Client: The target is a Tse2 ADP-ribosyltransferase toxin domain-containing protein from Cyanobacteriota: MSVSLAIESLPAFRRPAKFGGTGKDPIWQIDDKNIMGDLQAVQDTPTHVSILPRVTMSLERYEIALANTQNDWERVD

The starting 68-residue minibinder is: GPIPFYLNPYAPDEVSPAALAIIKEYGLTEEDFKKAVRAIFKGLREMDKALAATGGAAAKKRKKKKNN

Backbone model:
Amino acid sequence: MSVSLAIESLPAFRRPAKFGGTGKDPIWQIDDKNIMGDLQAVQDTPTHVSILPRVTMSLERYEIALANTQNDWERVD
Amino acid sequence: GPIPFYLNPYAPDEVSPAALAIIKEYGLTEEDFKKAVRAIFKGLREMDKALAATGGAAAKKRKKKKNN
């Protein structure tokens, strides 16, 4: 699952006006501390992070691990 | 302190080559990875719509009061 370290790295049509964009889509955030257990955060560019399985697991286990983060996500706008 | 990760749940997810290599090493196909990501994106979009519906419910309450 791809996430960003910087809202300004998103294209303008993917950001609302509050963040200097032209779009109407909300931006959501999660603290990196909530990426734990079965998940890891792997940075592959200065602004790009992938949320990935930490170990070998089934699709169902990975899907559940991601779903367990849902209540940790907060709308920023 | 904590480092925020940002997401637009209405944007398409992109799979980097580094991420693809890791998921394959850990026993997942590209299709499995995309399916799991679509499920959480859908969950976040549903939460977003639920927030909008709560605002709509407040508007309905004002209409009921006016009609009395």
């Amino acid at each position: 699952m791809s996430v960003s370290l910087a809202i300004e790295s998103l294209p303008a049509f993917r950001r609302p006006a509050k963040f200097g964009g032209t779009g109407k889509d909300p931006i959501w955030q999660i603290d990196d501390k909530n990426i734990m257990g079965d998940l890891q955060a792997v940075q592959d560019t200065p602004t790009h992070v992938s949320i990935l399985p930490r170990v070998t697991m089934s699709l169902e286990r990975y899907e559940i691990a991601l779903a367990n983060t849902q209540n940790d996500w907060e709308r920023v706008d | 302190g904590p480092i925020p990760f940002y997401l637009n749940p209405y944007a398409p997810d992109e799979v980097s080559p580094a991420a693809l290599a890791i998921i394959k090493e850990y026993g997942l196909t590209e299709e499995d990875f995309k399916k799991a990501v679509r499920a959480i994106f859908k969950g976040l979009r549903e939460m977003d719509k639920a927030l909008a519906a709560t605002g709509g419910a407040a508007a309905k309450k004002r209409k009921k009061k006016k009609n009395n």

What does the site look like?

Consultant: The binder's strand pairs with the target's backbone at S4, W28 and I30. Its helices cover target residues including L52, L59, Y62 and W73. Every structure and binding outcome here is computed, not measured.

Client: With the start as the reference, what about N8->L? This binder loop residue hydrogen-bonds to target D25 and the R14 backbone.

Consultant: Predicted binding is much weaker. Leucine cannot make those side-chain bonds and moves to target S2, V3 and S4, suggesting the loop loses a polar anchor.

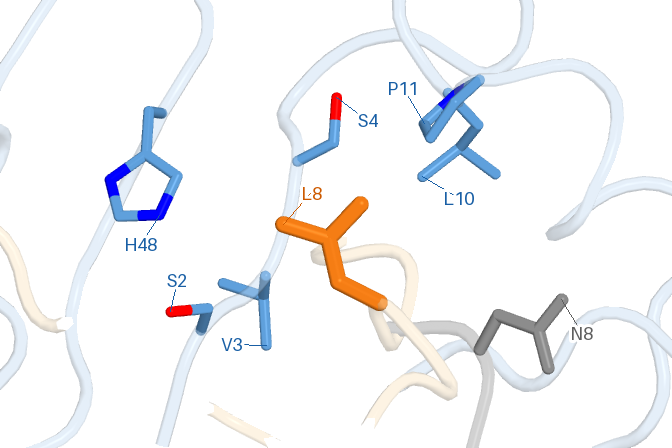
N8->L near target S2, V3 and S4, with the old binder overlaid on the new pose; the old side chain is gray, the new orange and the target blue. These views use one predicted model apiece and draw its polar contacts as dashes; the text goes by what most predictions agree on, which may be fewer bonds.

Client: And F5->K? The strand's phenylalanine nestles among target V3, L5, I30, I35, A41 and V49.

Consultant: The modelled interaction gets weaker. Lysine forms a salt bridge with target D32 but loses I35 and A41, probably a poor trade in a hydrophobic pocket.

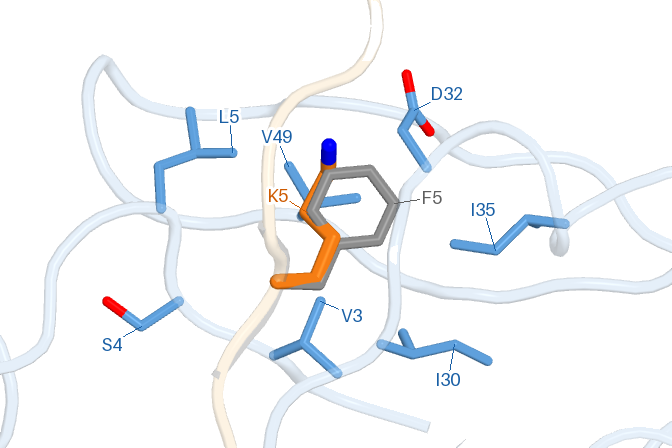
F5->K with target V3, L5, I30, D32, I35 and V49.

Client: What of P12->K/I22->D/F41->V/D48->E? The originals touch target R14, V42 and L52, M1, and W28 and R75, respectively.

Consultant: Predicted affinity is lower. Binder D22 sits near the like-charged target D44, V41 leaves M1, and E48 lacks the R75 salt bridge. Any of these could contribute.

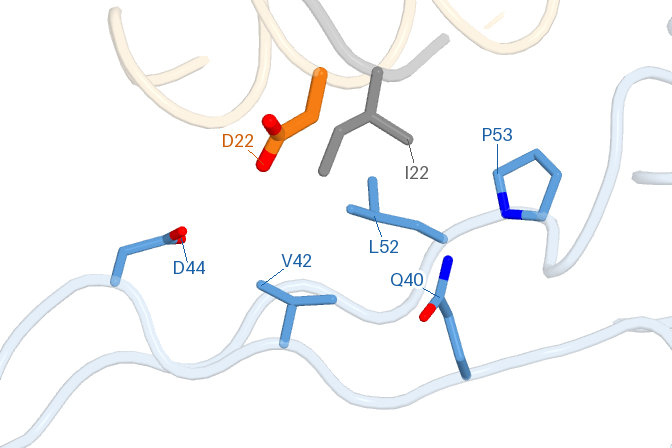
I22->D with target V42, D44 and L52.

Client: Take F5->K/E14->F/S16->F/F33->L. Besides F5 in its pocket, E14 bonds through its backbone to target S2, S16 bonds to D44, and F33 touches L52 and Y62.

Consultant: This mutant is far inferior by the score. Binder K5 leaves the pocket for target Q29 and D31, both hydrogen bonds go, and L33 keeps only Y62. The losses plausibly add up.

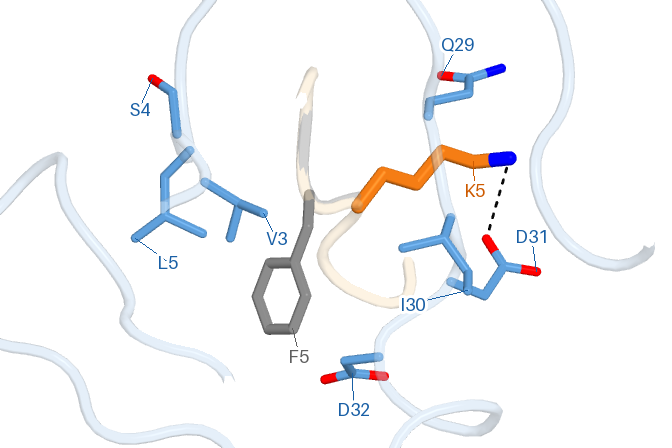
F5->K with target Q29, I30 and D31.

Client: How about P4->E/A11->S/D32->N/L51->F? Binder P4 grazes target Q29 and I30, A11 touches R14, D32 touches L59, and L51 skims W28 and R75.

Consultant: It is expected to be a weaker binder, although S11 bonds to target R14 and F51 rests against R75. Binder N8 loses its bond to target D25, but no single cause is isolated.

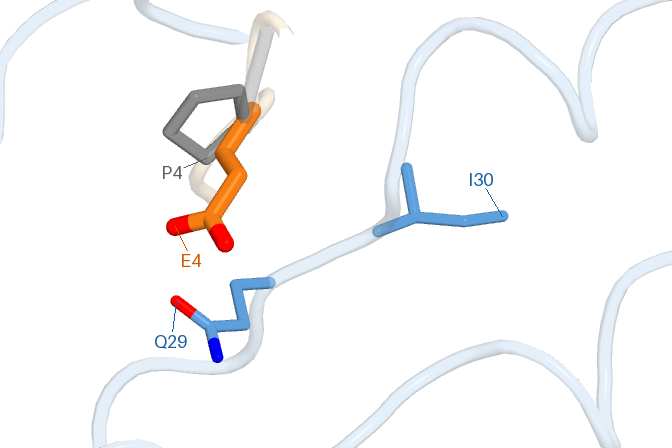
P4->E with target Q29 and I30.

Client: What does L7->G do? The leucine touches target M1 and W73 and pairs with the W28 backbone.

Consultant: Predicted affinity is much lower. The pairing survives, but the side-chain packing vanishes. Glycine likely leaves a cavity and loosens the strand.

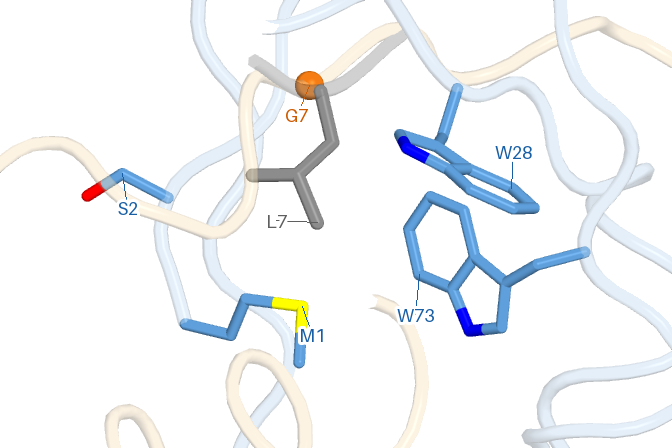
L7->G with target M1, W28 and W73.

Client: And P4->K, where proline only brushes the target's strands?

Consultant: Predicted binding is stronger, making this the reference. Lysine lies against target Q29 and forms a salt bridge with D31, which probably explains the gain.

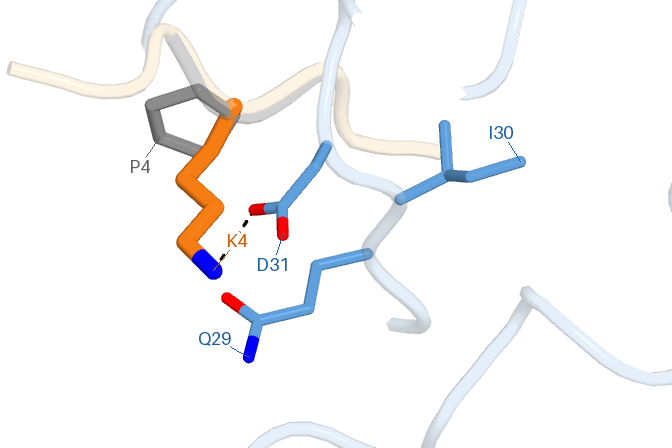
P4->K with target Q29, I30 and D31.

Client: Consider Y6->D/L7->M/Y10->D/Y26->K. Y6 covers target L5, I7 and I27, L7 touches M1, V3 and W73, Y10 meets D25 and P26, and Y26 lies along P53 to T56.

Consultant: The modelled interaction gets much weaker, and the pose shifts. Binder D6 and D10 lose the tyrosines' contacts and M7 touches only target W28, although K26 adds bonds to the R54 and M57 backbones. Lost packing around the strand is a likely cause.

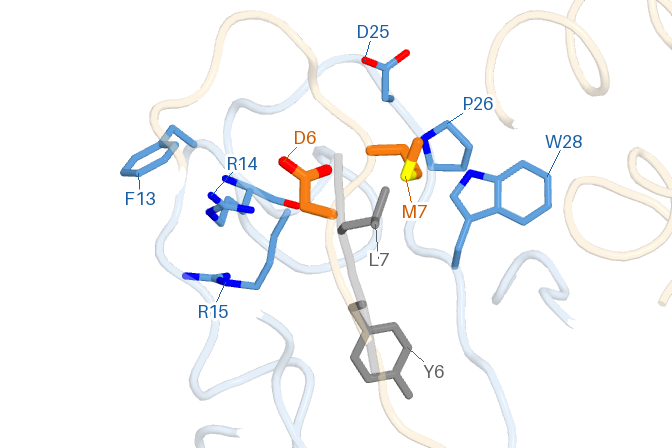
Y6->D/L7->M near target R14, D25 and W28, with the old binder overlaid on the new pose.

Client: What about I3->V/E14->I/S16->N/E25->K? I3 pairs with target D32, E14 now also forms a salt bridge with R14, S16 bonds to D44, and E25 grazes T56.

Consultant: Predicted affinity is essentially unchanged, so the reference stays. The salt bridge goes, but binder V3 keeps the pairing and N16 the hydrogen bond. These positions seem tolerant.

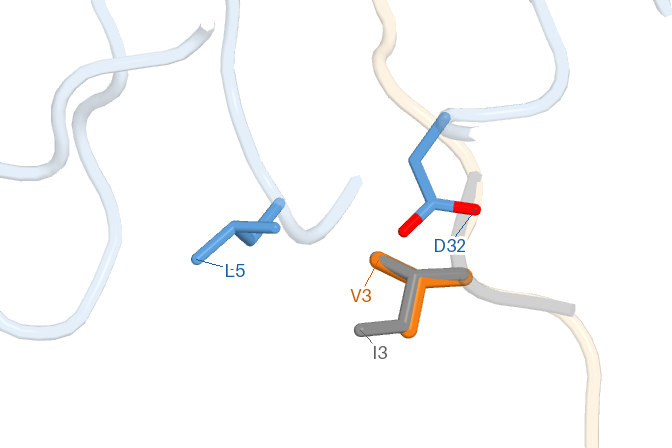
I3->V with target L5 and D32.

Client: And G43->R? This helix glycine hardly reaches target Q70.

Consultant: The mutant is inferior by the score. Arginine touches target A67 and bonds to Q70, but binder N8 and Y10 lose target D25 and P26, respectively. That distant disturbance may outweigh the gain.

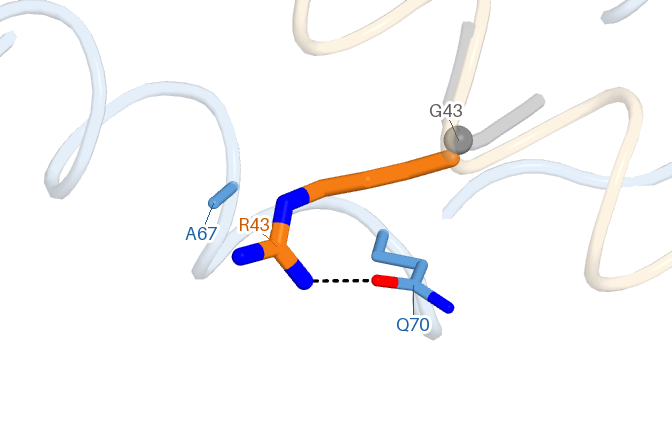
G43->R with target A67 and Q70.

Client: How does F5->Y/P12->V/S16->Y/V37->A fare? F5 fills its pocket, P12 skims target R14, S16 bonds to D44, and V37 touches M1.

Consultant: Predicted binding is about the same, and the reference stands. Binder Y5 keeps the pocket contacts, suggesting either ring fits. V12 and A37 touch target M1, while Y16 trades a hydrogen bond for packing.

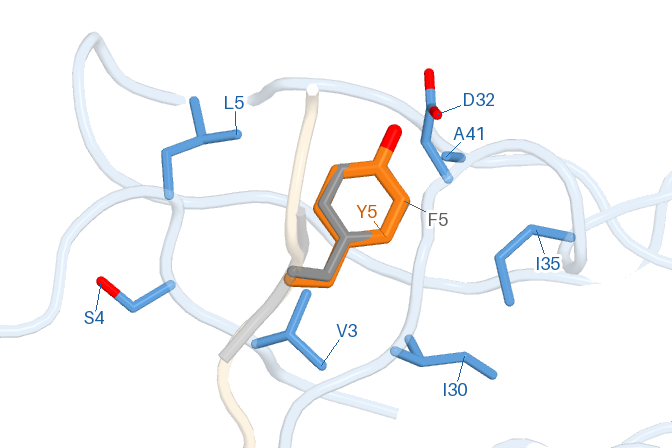
F5->Y with target V3, L5, I30, I35 and A41.

Client: What of L28->G/D32->A/L44->Y/D48->S? Binder L28 and D32 touch target L59, L28 also meets Y62, L44 touches W73, and D48 meets W28 and R75.

Consultant: It is expected to be a far weaker binder. No reliable pose emerges, so contacts cannot explain the result.

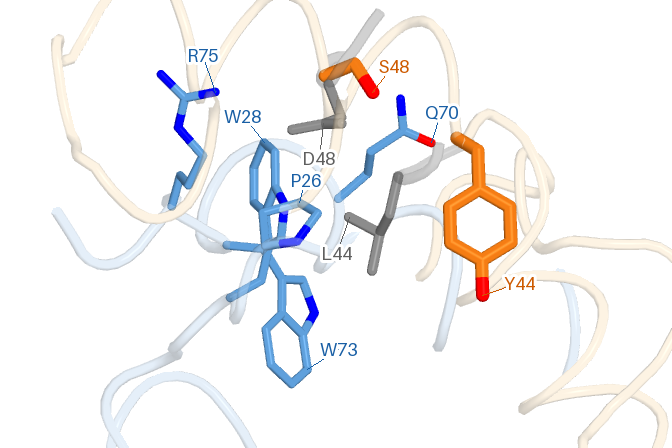
L44->Y/D48->S overlaid on the earlier design's pose, with target W28, W73 and R75.

Client: Take Y26->K/D32->E/A39->K/K66->R. Y26 lines target P53 to T56, binder D32 touches L59, and A39 and K66 have no lasting contact.

Consultant: Predicted affinity is higher, and this becomes the reference. Binder K39 forms a salt bridge with target E63, K26 bonds to the R54 and M57 backbones, E32 retains L59, and R66 stays free. The new polar contacts may help, but none is isolated, and Y26->K also appeared in a much lower-scoring mutant.

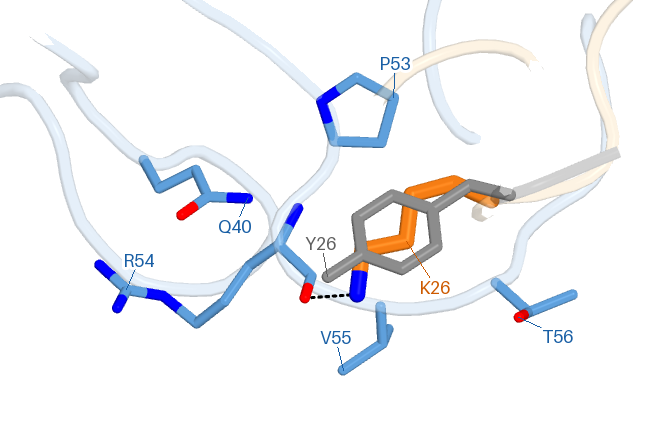
Y26->K with target P53, R54, V55 and T56.

Client: And E14->R/A36->F/G43->D/K60->R? E14 engages target S2 and R14, A36 touches Y62, G43 grazes Q70, and K60 is free.

Consultant: Predicted binding is far weaker, with no trustworthy pose. Repulsion from target R14 or crowding at Y62 is conceivable, but remains a guess.

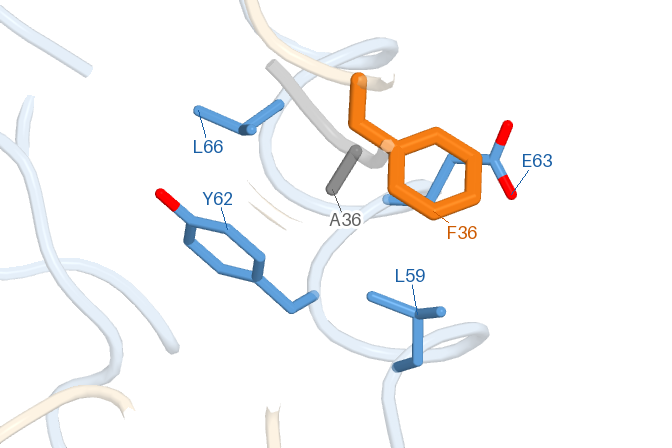
A36->F with target L59, Y62, E63 and L66.

Client: What about K26->P/K35->R/A36->V/K60->G? K26 holds the target's P53 to M57 stretch, K35 skims L59 and E63, A36 meets Y62, and K60 has no partner.

Consultant: The modelled interaction gets weaker. Binder P26 loses that stretch, and V36 moves to target L59 and E63. Proline cannot donate a backbone hydrogen bond, which may contribute.

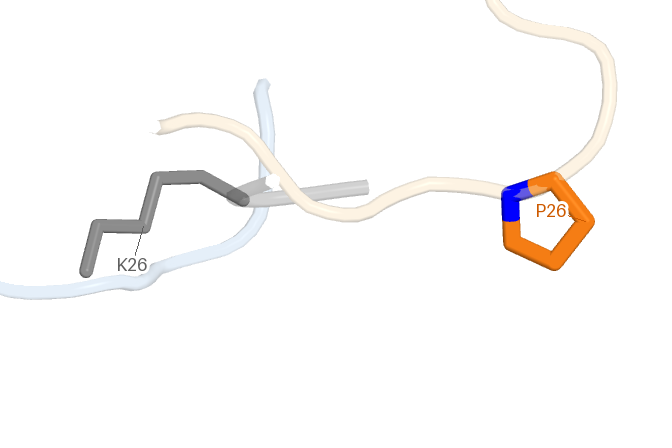
K26->P with the old binder overlaid on the new pose and no target residue near enough to draw.

Client: And F5->L, replacing the ring in the target's hydrophobic pocket?

Consultant: Predicted affinity is lower. Leucine keeps target V3, I30 and V49 but misses L5, I35 and A41, so it probably underfills the pocket.

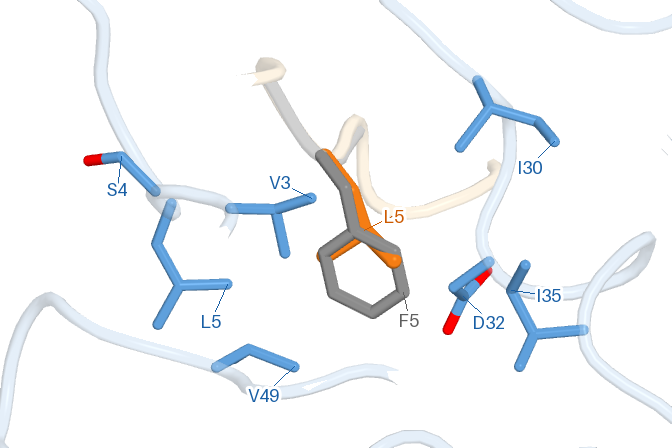
F5->L with target V3, L5, I30, I35 and V49.

Client: Which design comes out best?

Consultant: The one carrying P4->K/Y26->K/D32->E/A39->K/K66->R. It is superior to the start by the score, with a confidently predicted interface: GPIKFYLNPYAPDEVSPAALAIIKEKGLTEEEFKKAVRKIFKGLREMDKALAATGGAAAKKRKKKRNN

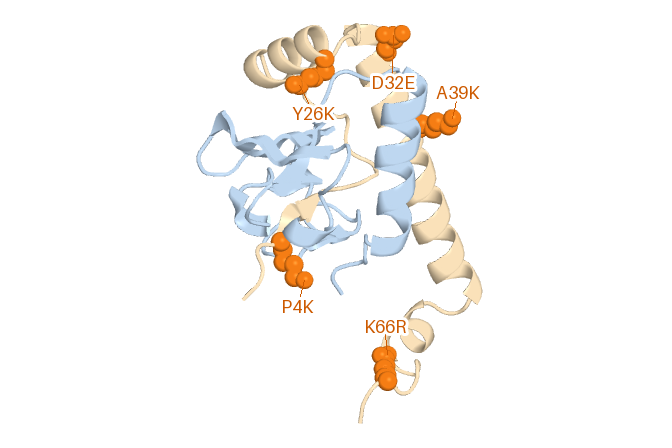
The final complex, target pale blue and binder pale orange, with changed side chains as orange spheres.

Client: So what does this target want?

Consultant: The predictions favor a paired binder strand with lysine at 4 beside target D31, an aromatic ring at 5 and leucine at 7, followed by asparagine at 8 for target D25. Evidence from combined substitutions also supports tyrosines at 6 and 10, hydrophobic residues at 22, 28 and 33, and lysines at 26 and 39, the latter facing target E63.

They disfavor lysine or leucine at 5, glycine at 7, leucine at 8 and arginine at 43. Less certainly, they argue against an acid at 22, proline at 26 and bulk at 36.